# A nanobody against a Nitriliruptor DUF4399 protein

Target, a DUF4399 domain-containing protein from Nitriliruptor sp.: MADMDHTDAEDYSIEDQPDDAAARFVSPSDGETVTSPFTVELAADGVELAPVGAPVAGEAHLHVMADIGCYETGELIPGPSDEDEAEGRFHLGDGSDSREIDLEPGTYELCVQLADGIHTAYGDTETITVTVE

Starting nanobody (VHH): QVQLVESGGGSVQAGGSLRLSCAASGYLFNADFIAWFRQAPGKGDERVAVIETSDRRTNYADSVKGRFTISQDNAKNTVYLQMNSLKPEDTALYYCASMSIEDYELFIDNWGQGTQVTVSS

Modelled complex:
């Protein structure tokens, strides 16, 4: 009847994060036309925003992806890299809920996503379309 | 310069066990995390286990949870990966990496060169 015990510290798993965790856009609105650079204002539901760091259940930070879609739950979001923004990845690693995004003119699908402190993606996402002039 | 050297790989039959070691030539515990990654043929890298160097809290990928255990021995400047109940899909090049947080980013500071694990059915 002996279960395998963990030895020293309480383990963390992405499944310890709240089931109702979600990321959404506050602005721009879906379908909005903007000029670059523009500010995204974002929100996290069901979690508290916190900087990159040792993962804590109930804490997350935000990522925005342009034209590449969001990652699947459990995947690692790449970075940091000098190519991140050119590849469409924008990071809010300080736990902030807004930042500037600089994009060439065009129409983009932006997807916002939560990650735990060590960049495991999770939670409900939202995608909006913006046109950059 | 800090170097990470993995050892303990080899061939084993399914159901067997191996213990991997990740020994540092420099100060391992300046890093915030140590992680084991694996790269199977035709697949991208998978981070299978992470340990926080100060608090020794651990995190595992679902694919290895309950079978693998990461641990840290400060006196030997070494991190281990105990792999039990091995399966053929665990076949991969296993390597360790040190990771640090700087300016709200999670950097990989150093990688080892890896040790091959082969699990036969």
């Amino acid at each position: 009847m002996a279960d395998m015990d963990h030895t020293d510290a309480e383990d963390y798993s992405i499944e310890d994060q709240p089931d109702d965790a979600a990321a959404r856009f506050v602005s721009p609105s879906d379908g909005e036309t903007v000029t670059s650079p523009f500010t995204v204002e974002l929100a996290a539901d069901g979690v508290e925003l916190a900087p990159v760091g040792a993962p804590v259940a109930g804490e997350a930070h935000l990522h925005v992806m342009a034209d590449i879609g969001c990652y699947e739950t459990g995947e690692l979001i790449p970075g940091p890299s000098d190519e991140d923004e050119a590849e469409g990845r924008f990071h809010l690693g300080d736990g902030s809920d807004s930042r500037e995004i600089d994009l060439e003119p065009g129409t983009y699908e932006l997807c916002v996503q939560l990650a735990d402190g060590i960049h495991t993606a999770y939670g409900d996402t939202e995608t909006i379309t913006v046109t950059v002039e | 310069q800090v170097q990470l050297v993995e050892s303990g790989g080899g061939s084993v039959q399914a159901g067997g066990s191996l213990r991997l070691s990740c020994a540092a030539s420099g100060y391992l515990f300046n890093a915030d995390f140590i992680a084991w990654f694996r790269q199977a043929p035709g697949k991208g890298d998978e981070r299978v286990a992470v340990i926080e160097t100060s608090d020794r809290r651990t995190n595992y990928a679902d694919s290895v949870k309950g079978r693998f255990t990461i641990s840290q021995d400060n006196a030997k400047n070494t991190v281990y990966l105990q792999m039990n109940s091995l399966k053929p899909e665990d076949t991969a090049l296993y390597y360790c990496a040190s990771m640090s947080i700087e300016d709200y980013e999670l950097f990989i500071d150093n990688w080892g060169q890896g040790t091959q694990v082969t699990v036969s059915s």

The site consisted mostly of target loops: D11 to D16, which ends in a helix, the largely nonpolar P51 to V56 and G117 to T120, and a patch including P80, H91, G93 and D94. The binder's CDR2 ran alongside target Y12, its F33, R47 and V50 lay against target I118, and CDR3 spanned target V52, P80 and D94. Numbering is sequential along each chain, not by an antibody scheme.

All structures and effects here are model predictions, untested by experiment. Each design was built on and compared with the running best, initially the starting nanobody. Mutations are always in the binder.

## CDR2 and CDR3 against the target loops

N59E+I101D was predicted to be strongly deleterious. Binder N59 had hydrogen-bonded to the backbone of target Y12, and I101 had rested on target V52 and G53. No reliable pose emerged, but carboxylates probably suit neither these uncharged neighbors nor such an acidic target.

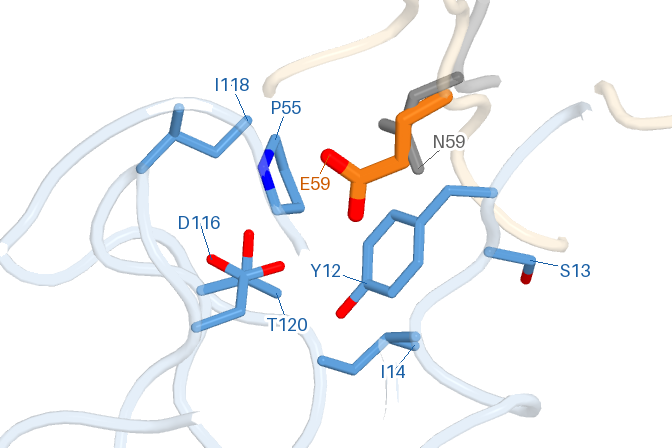
N59E near target Y12, P55 and I118, with the old side chain gray, the new one orange and the target blue. Only one of the repeated predictions is pictured each time, with dashes for its possible hydrogen bonds; the text counts only contacts that most of the models share.

Predicted binding was weaker with R57G+T58V+Y104T. In CDR2, G57 gave up a hydrogen bond to the target P55 backbone, and V58 lost one to target D11 while pairing with the E10 and Y12 backbone. In CDR3, the shorter T104 no longer reached target G93, and E105 lost its hydrogen bond to target H91.

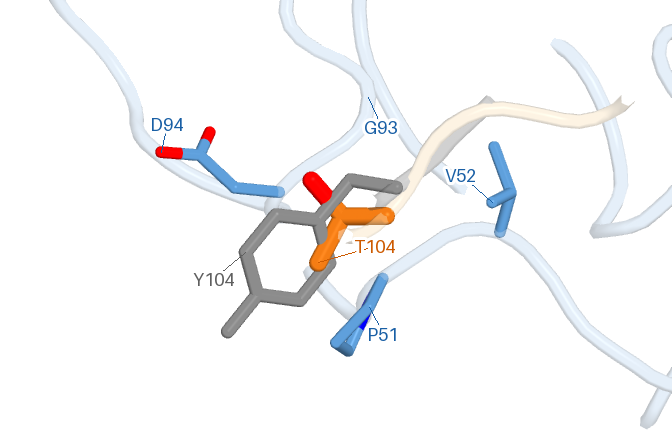
Y104T beside target P51, G93 and D94.

I101N+L106M had a large negative predicted effect. The original CDR3 residues had covered target V52, G53 and I118. The mutant could not be placed confidently, though an amide at 101 is plausibly a poor match for that nonpolar surface.

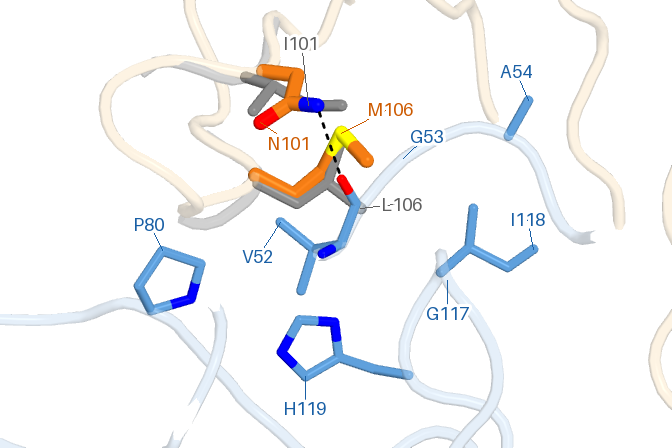
I101N+L106M among target V52, G53 and I118.

D55N+Y104I+F107L was computed to be very unfavorable. Binder D55 had been peripheral, whereas replacing the CDR3 rings cost position 104 its contact with target P51 and left 107 only grazing target P80. Flat aromatic faces pack well on proline, which may explain this. Hydrogen bonds to target S13 and H91 also disappeared.

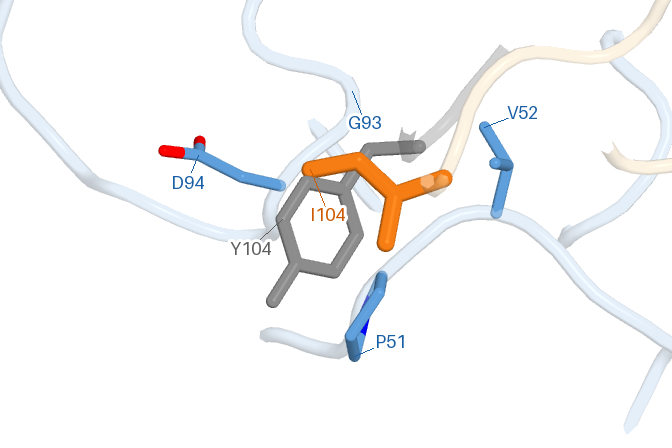
Y104I beside target P51, G93 and D94.

With R57K+T58S+L106S, predicted affinity was far lower, and no dependable pose was found. The CDR2 changes were conservative but risked the hydrogen bonds to target P55 and D11. Serine at 106 would offer target I118 little of leucine's nonpolar surface.

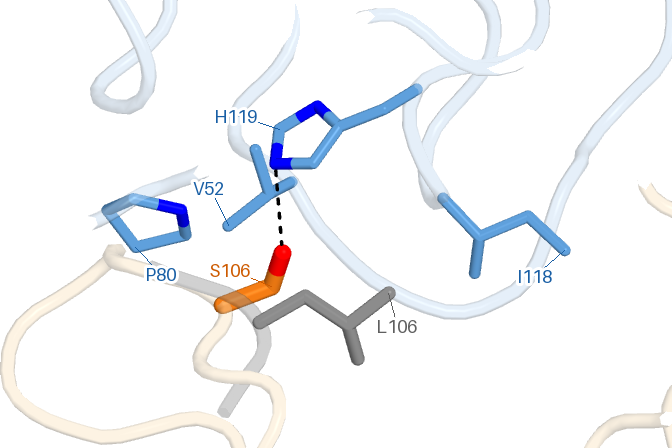
L106S near target V52, I118 and H119.

N59A+L106V was predicted to be beneficial and became the running best. Binder A59 still touched target Y12 without the amide's hydrogen bond, and the shorter, branched V106 met target V52 and H119 instead of I118. The framework also engaged further: Y60 lay against target D11, D62 hydrogen-bonded to target S13, and K65 formed a salt bridge with target D16. The smaller side chains may have let the binder settle closer.

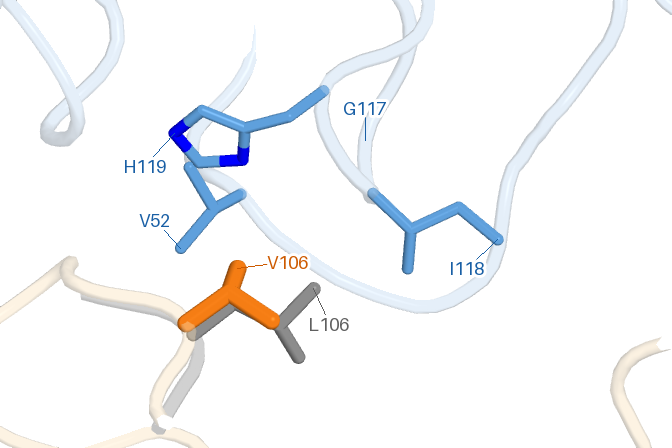
L106V near target V52, I118 and H119.

R57H+Y104P+V106L made predicted binding much weaker, leaving the pose uncertain. Binder R57 had by now been only skimming the target, so the likelier causes lay in CDR3. Proline removed the aromatic ring facing target P51 and would constrain the loop, while leucine undid the change at 106.

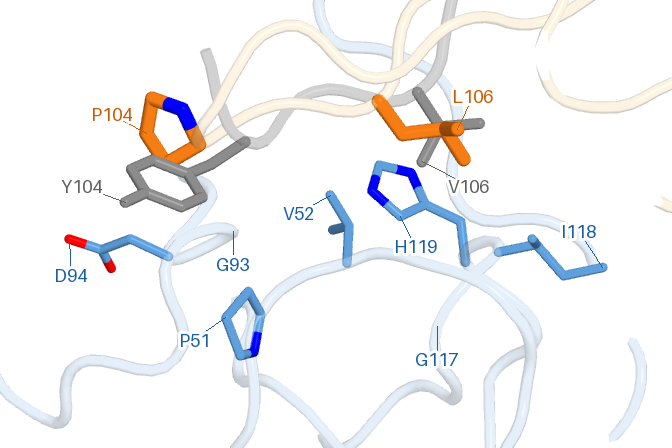
Y104P+V106L among target P51, V52, D94 and H119.

The predicted effect of T58M+A59V+F107Y was positive, making this design the running best. Binder V59 extended from target Y12 to P55 and I118, plausibly filling a nonpolar gap, and V106 also reached target I118. M58 lost the hydrogen bond to target D11 but kept its backbone pairing with Y12, and Y107 stayed on target P80. The contacts point toward V59, although its contribution was not isolated.

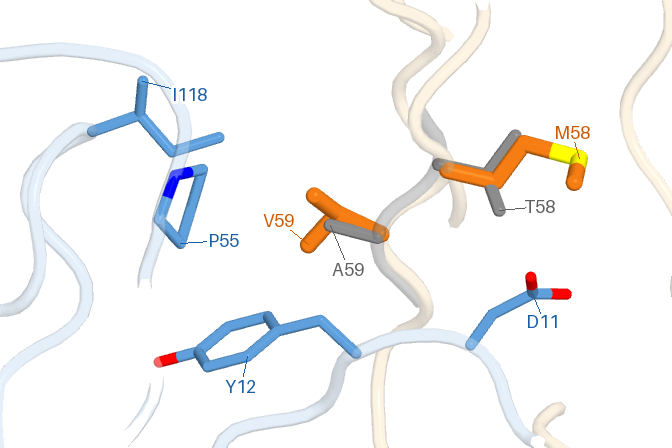
T58M+A59V with target D11, Y12, P55 and I118.

## The surface around target I118 and Y12

F33S+R57L+V59T was computed to be highly unfavorable. In CDR1, serine lost the ring's contacts with target A54 and I118, and binder M99 and V106 left I118 too. T59, shaped like valine but polar, no longer met target P55. New packing of L57 against target E10, Y12 and P55 apparently could not compensate.

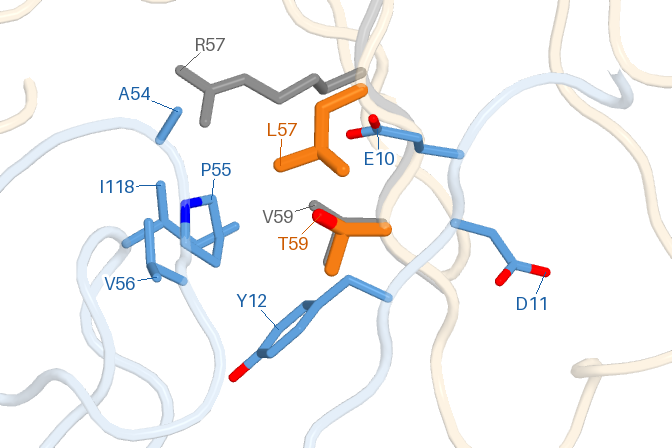
R57L+V59T with target E10, Y12, P55 and I118.

Predicted affinity was much lower for F33L+Y104S. Binder L33 only brushed target A54 and I118, S104 fell short of target P51, and M99 came away from target I118. Hydrophobicity alone may be insufficient at 33, though the lost ring at 104 could equally be responsible.

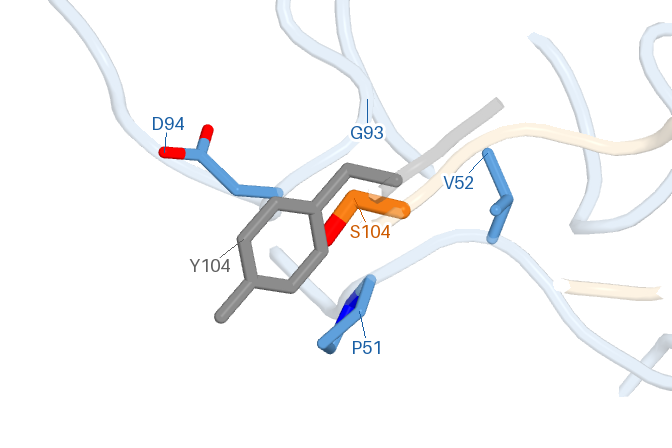
Y104S beside target P51, G93 and D94.

L28I+M58T+V59N had a strongly negative predicted effect. Position 28 made no lasting target contact in either form, and T58 recovered its hydrogen bond to target D11. N59 kept target Y12 but lost P55 and I118, suggesting that this nonpolar packing was worth more than the recovered bond.

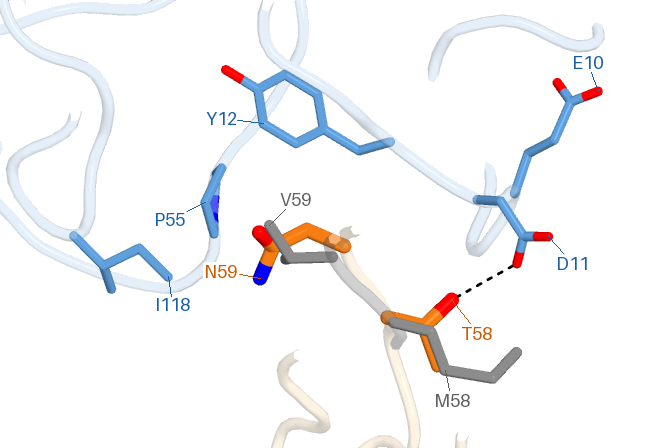
M58T+V59N with target D11, Y12, P55 and I118.

V50A+M58Y+E105R was predicted to be deleterious. Binder Y58 added contacts with target E10 and D11, but the small A50 scarcely reached target I118. R105 lost glutamate's hydrogen bond to target H91, and neighboring V106 slipped off target I118 and H119. Gains at the edge seemingly did not repay losses at the center.

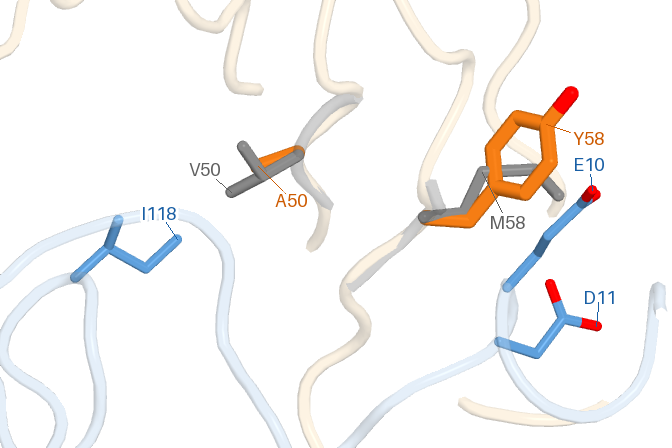
V50A+M58Y with target E10, D11 and I118.

F33Y+M58Y+Y104F gave weaker predicted binding, which the contacts explain poorly. Binder Y33 added a hydrogen bond to the target A54 backbone, Y58 reached target H6, and F104 retained tyrosine's partners. The visible loss was between binder V106 and target I118.

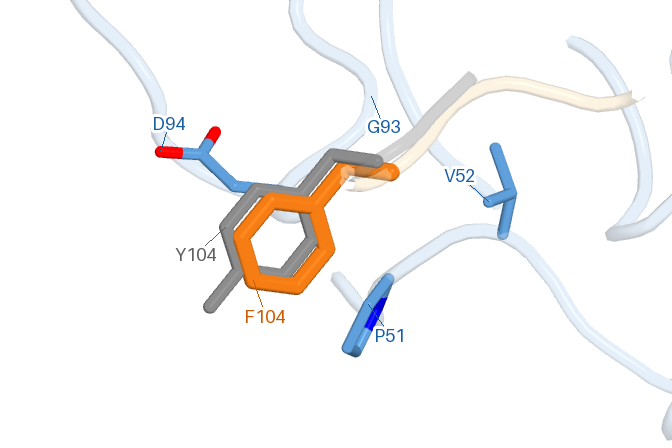
Y104F beside target P51, G93 and D94.

## CDR3 near target H119 and P80

The computed effect of F33G+V106I was very unfavorable. Binder I106 kept valine's contacts with target V52, I118 and H119. That makes glycine the likelier cause, since it stripped the ring from target A54 and I118, and binder M99 also lost I118.

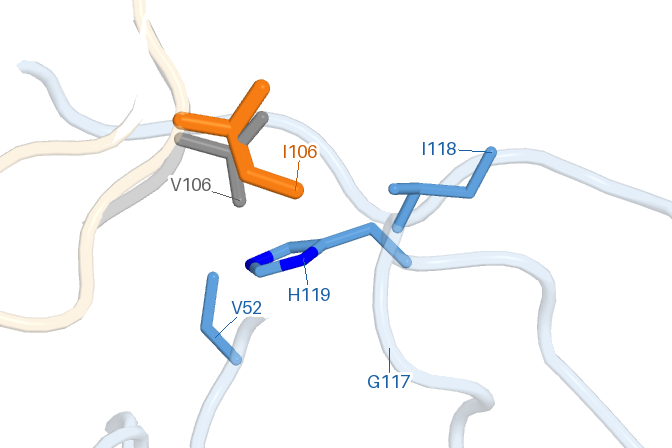
V106I near target V52, I118 and H119.

M58T+V59N+V106L, which left only F107Y of the accepted mutations, had far lower predicted affinity. The original hydrogen bonds to target D11 and Y12 returned, but position 59 lost target P55 and I118, and 106 lost target V52 and H119. Framework hydrogen bonds from Y60 to target Y12 and from D62 to target S13 also broke, consistent with the valines helping to seat the binder.

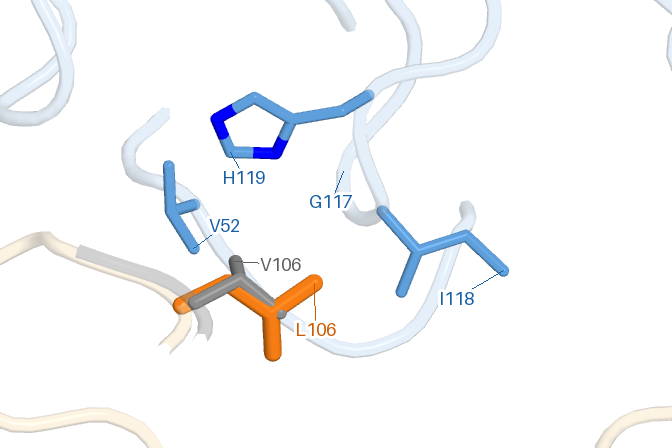
V106L near target V52, I118 and H119.

V50L+Y104R+Y107R was predicted to be severely deleterious. Binder L50 and R107 stayed on target I118 and P80 respectively, but R104 retained only target D94, with no salt bridge, and M99 and V106 left target I118. Positive charge appeared a poor substitute for aromatic packing, even on this acidic target.

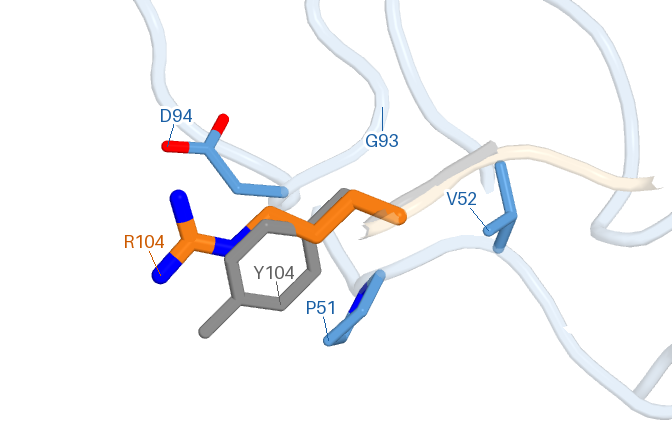
Y104R beside target P51, G93 and D94.

## CDR2 and the adjoining framework

Predicted binding was far weaker with R57V+V59L+Y107L. Binder V57 gained backbone pairing with target Y12 and L107 remained on target P80, but L59 lost target Y12 and P55, keeping only I118. The framework's hydrogen bond from D62 to target S13 and salt bridge from K65 to target D16 were lost too. Leucine may be the wrong shape for the space at 59.

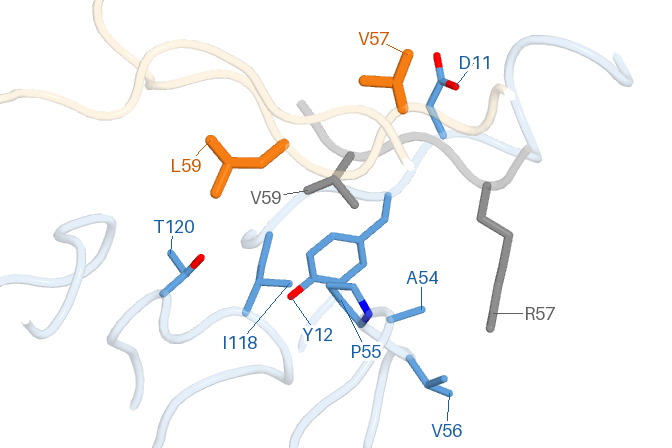
R57V+V59L with target D11, Y12, P55 and I118.

## What the target wants from a binder

The overall best design carried T58M+N59V+L106V+F107Y. Its predicted binding was far stronger than the starting nanobody's, and its interface was modelled with confidence.

Final sequence: QVQLVESGGGSVQAGGSLRLSCAASGYLFNADFIAWFRQAPGKGDERVAVIETSDRRMVYADSVKGRFTISQDNAKNTVYLQMNSLKPEDTALYYCASMSIEDYEVYIDNWGQGTQVTVSS

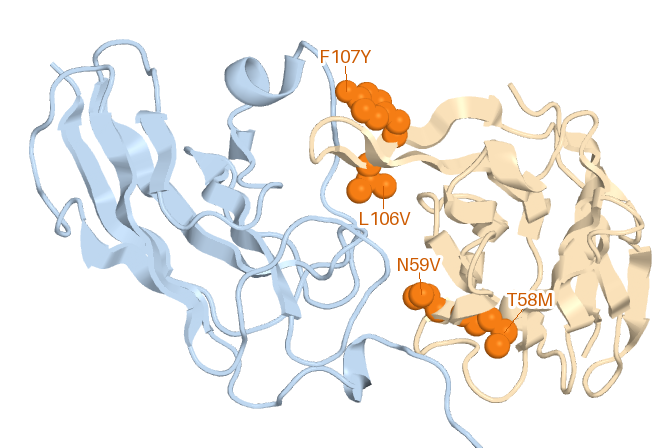
The whole final complex, with the target pale blue, the binder pale orange and the side chains changed from the start as orange spheres.

The predictions favor close nonpolar packing around target I118, supplied by binder F33, V50, V59, M99 and V106, with R47 adding hydrogen bonds to the I118 backbone and T120. Positions 59 and 106 appear best served by valine, compact enough to sit between neighboring target loops. Elsewhere in CDR3, the favored pattern is a hydrophobic I101 on target V52, aromatic rings at 104 and 107 on target P51 and P80, and E105 bonded to target H91. Binder 58 and 60 pair with target Y12 through the backbone, while D62 and K65 hold the stretch from target S13 to D16.

Because mutations always came in groups, these preferences remain inferences. The predictions argue against shrinking 33 or 50, putting polar residues at 59 or 101, using leucine at 59 or 106, removing the CDR3 rings at 104 and 107, and trading packing on target I118 for peripheral hydrogen bonds.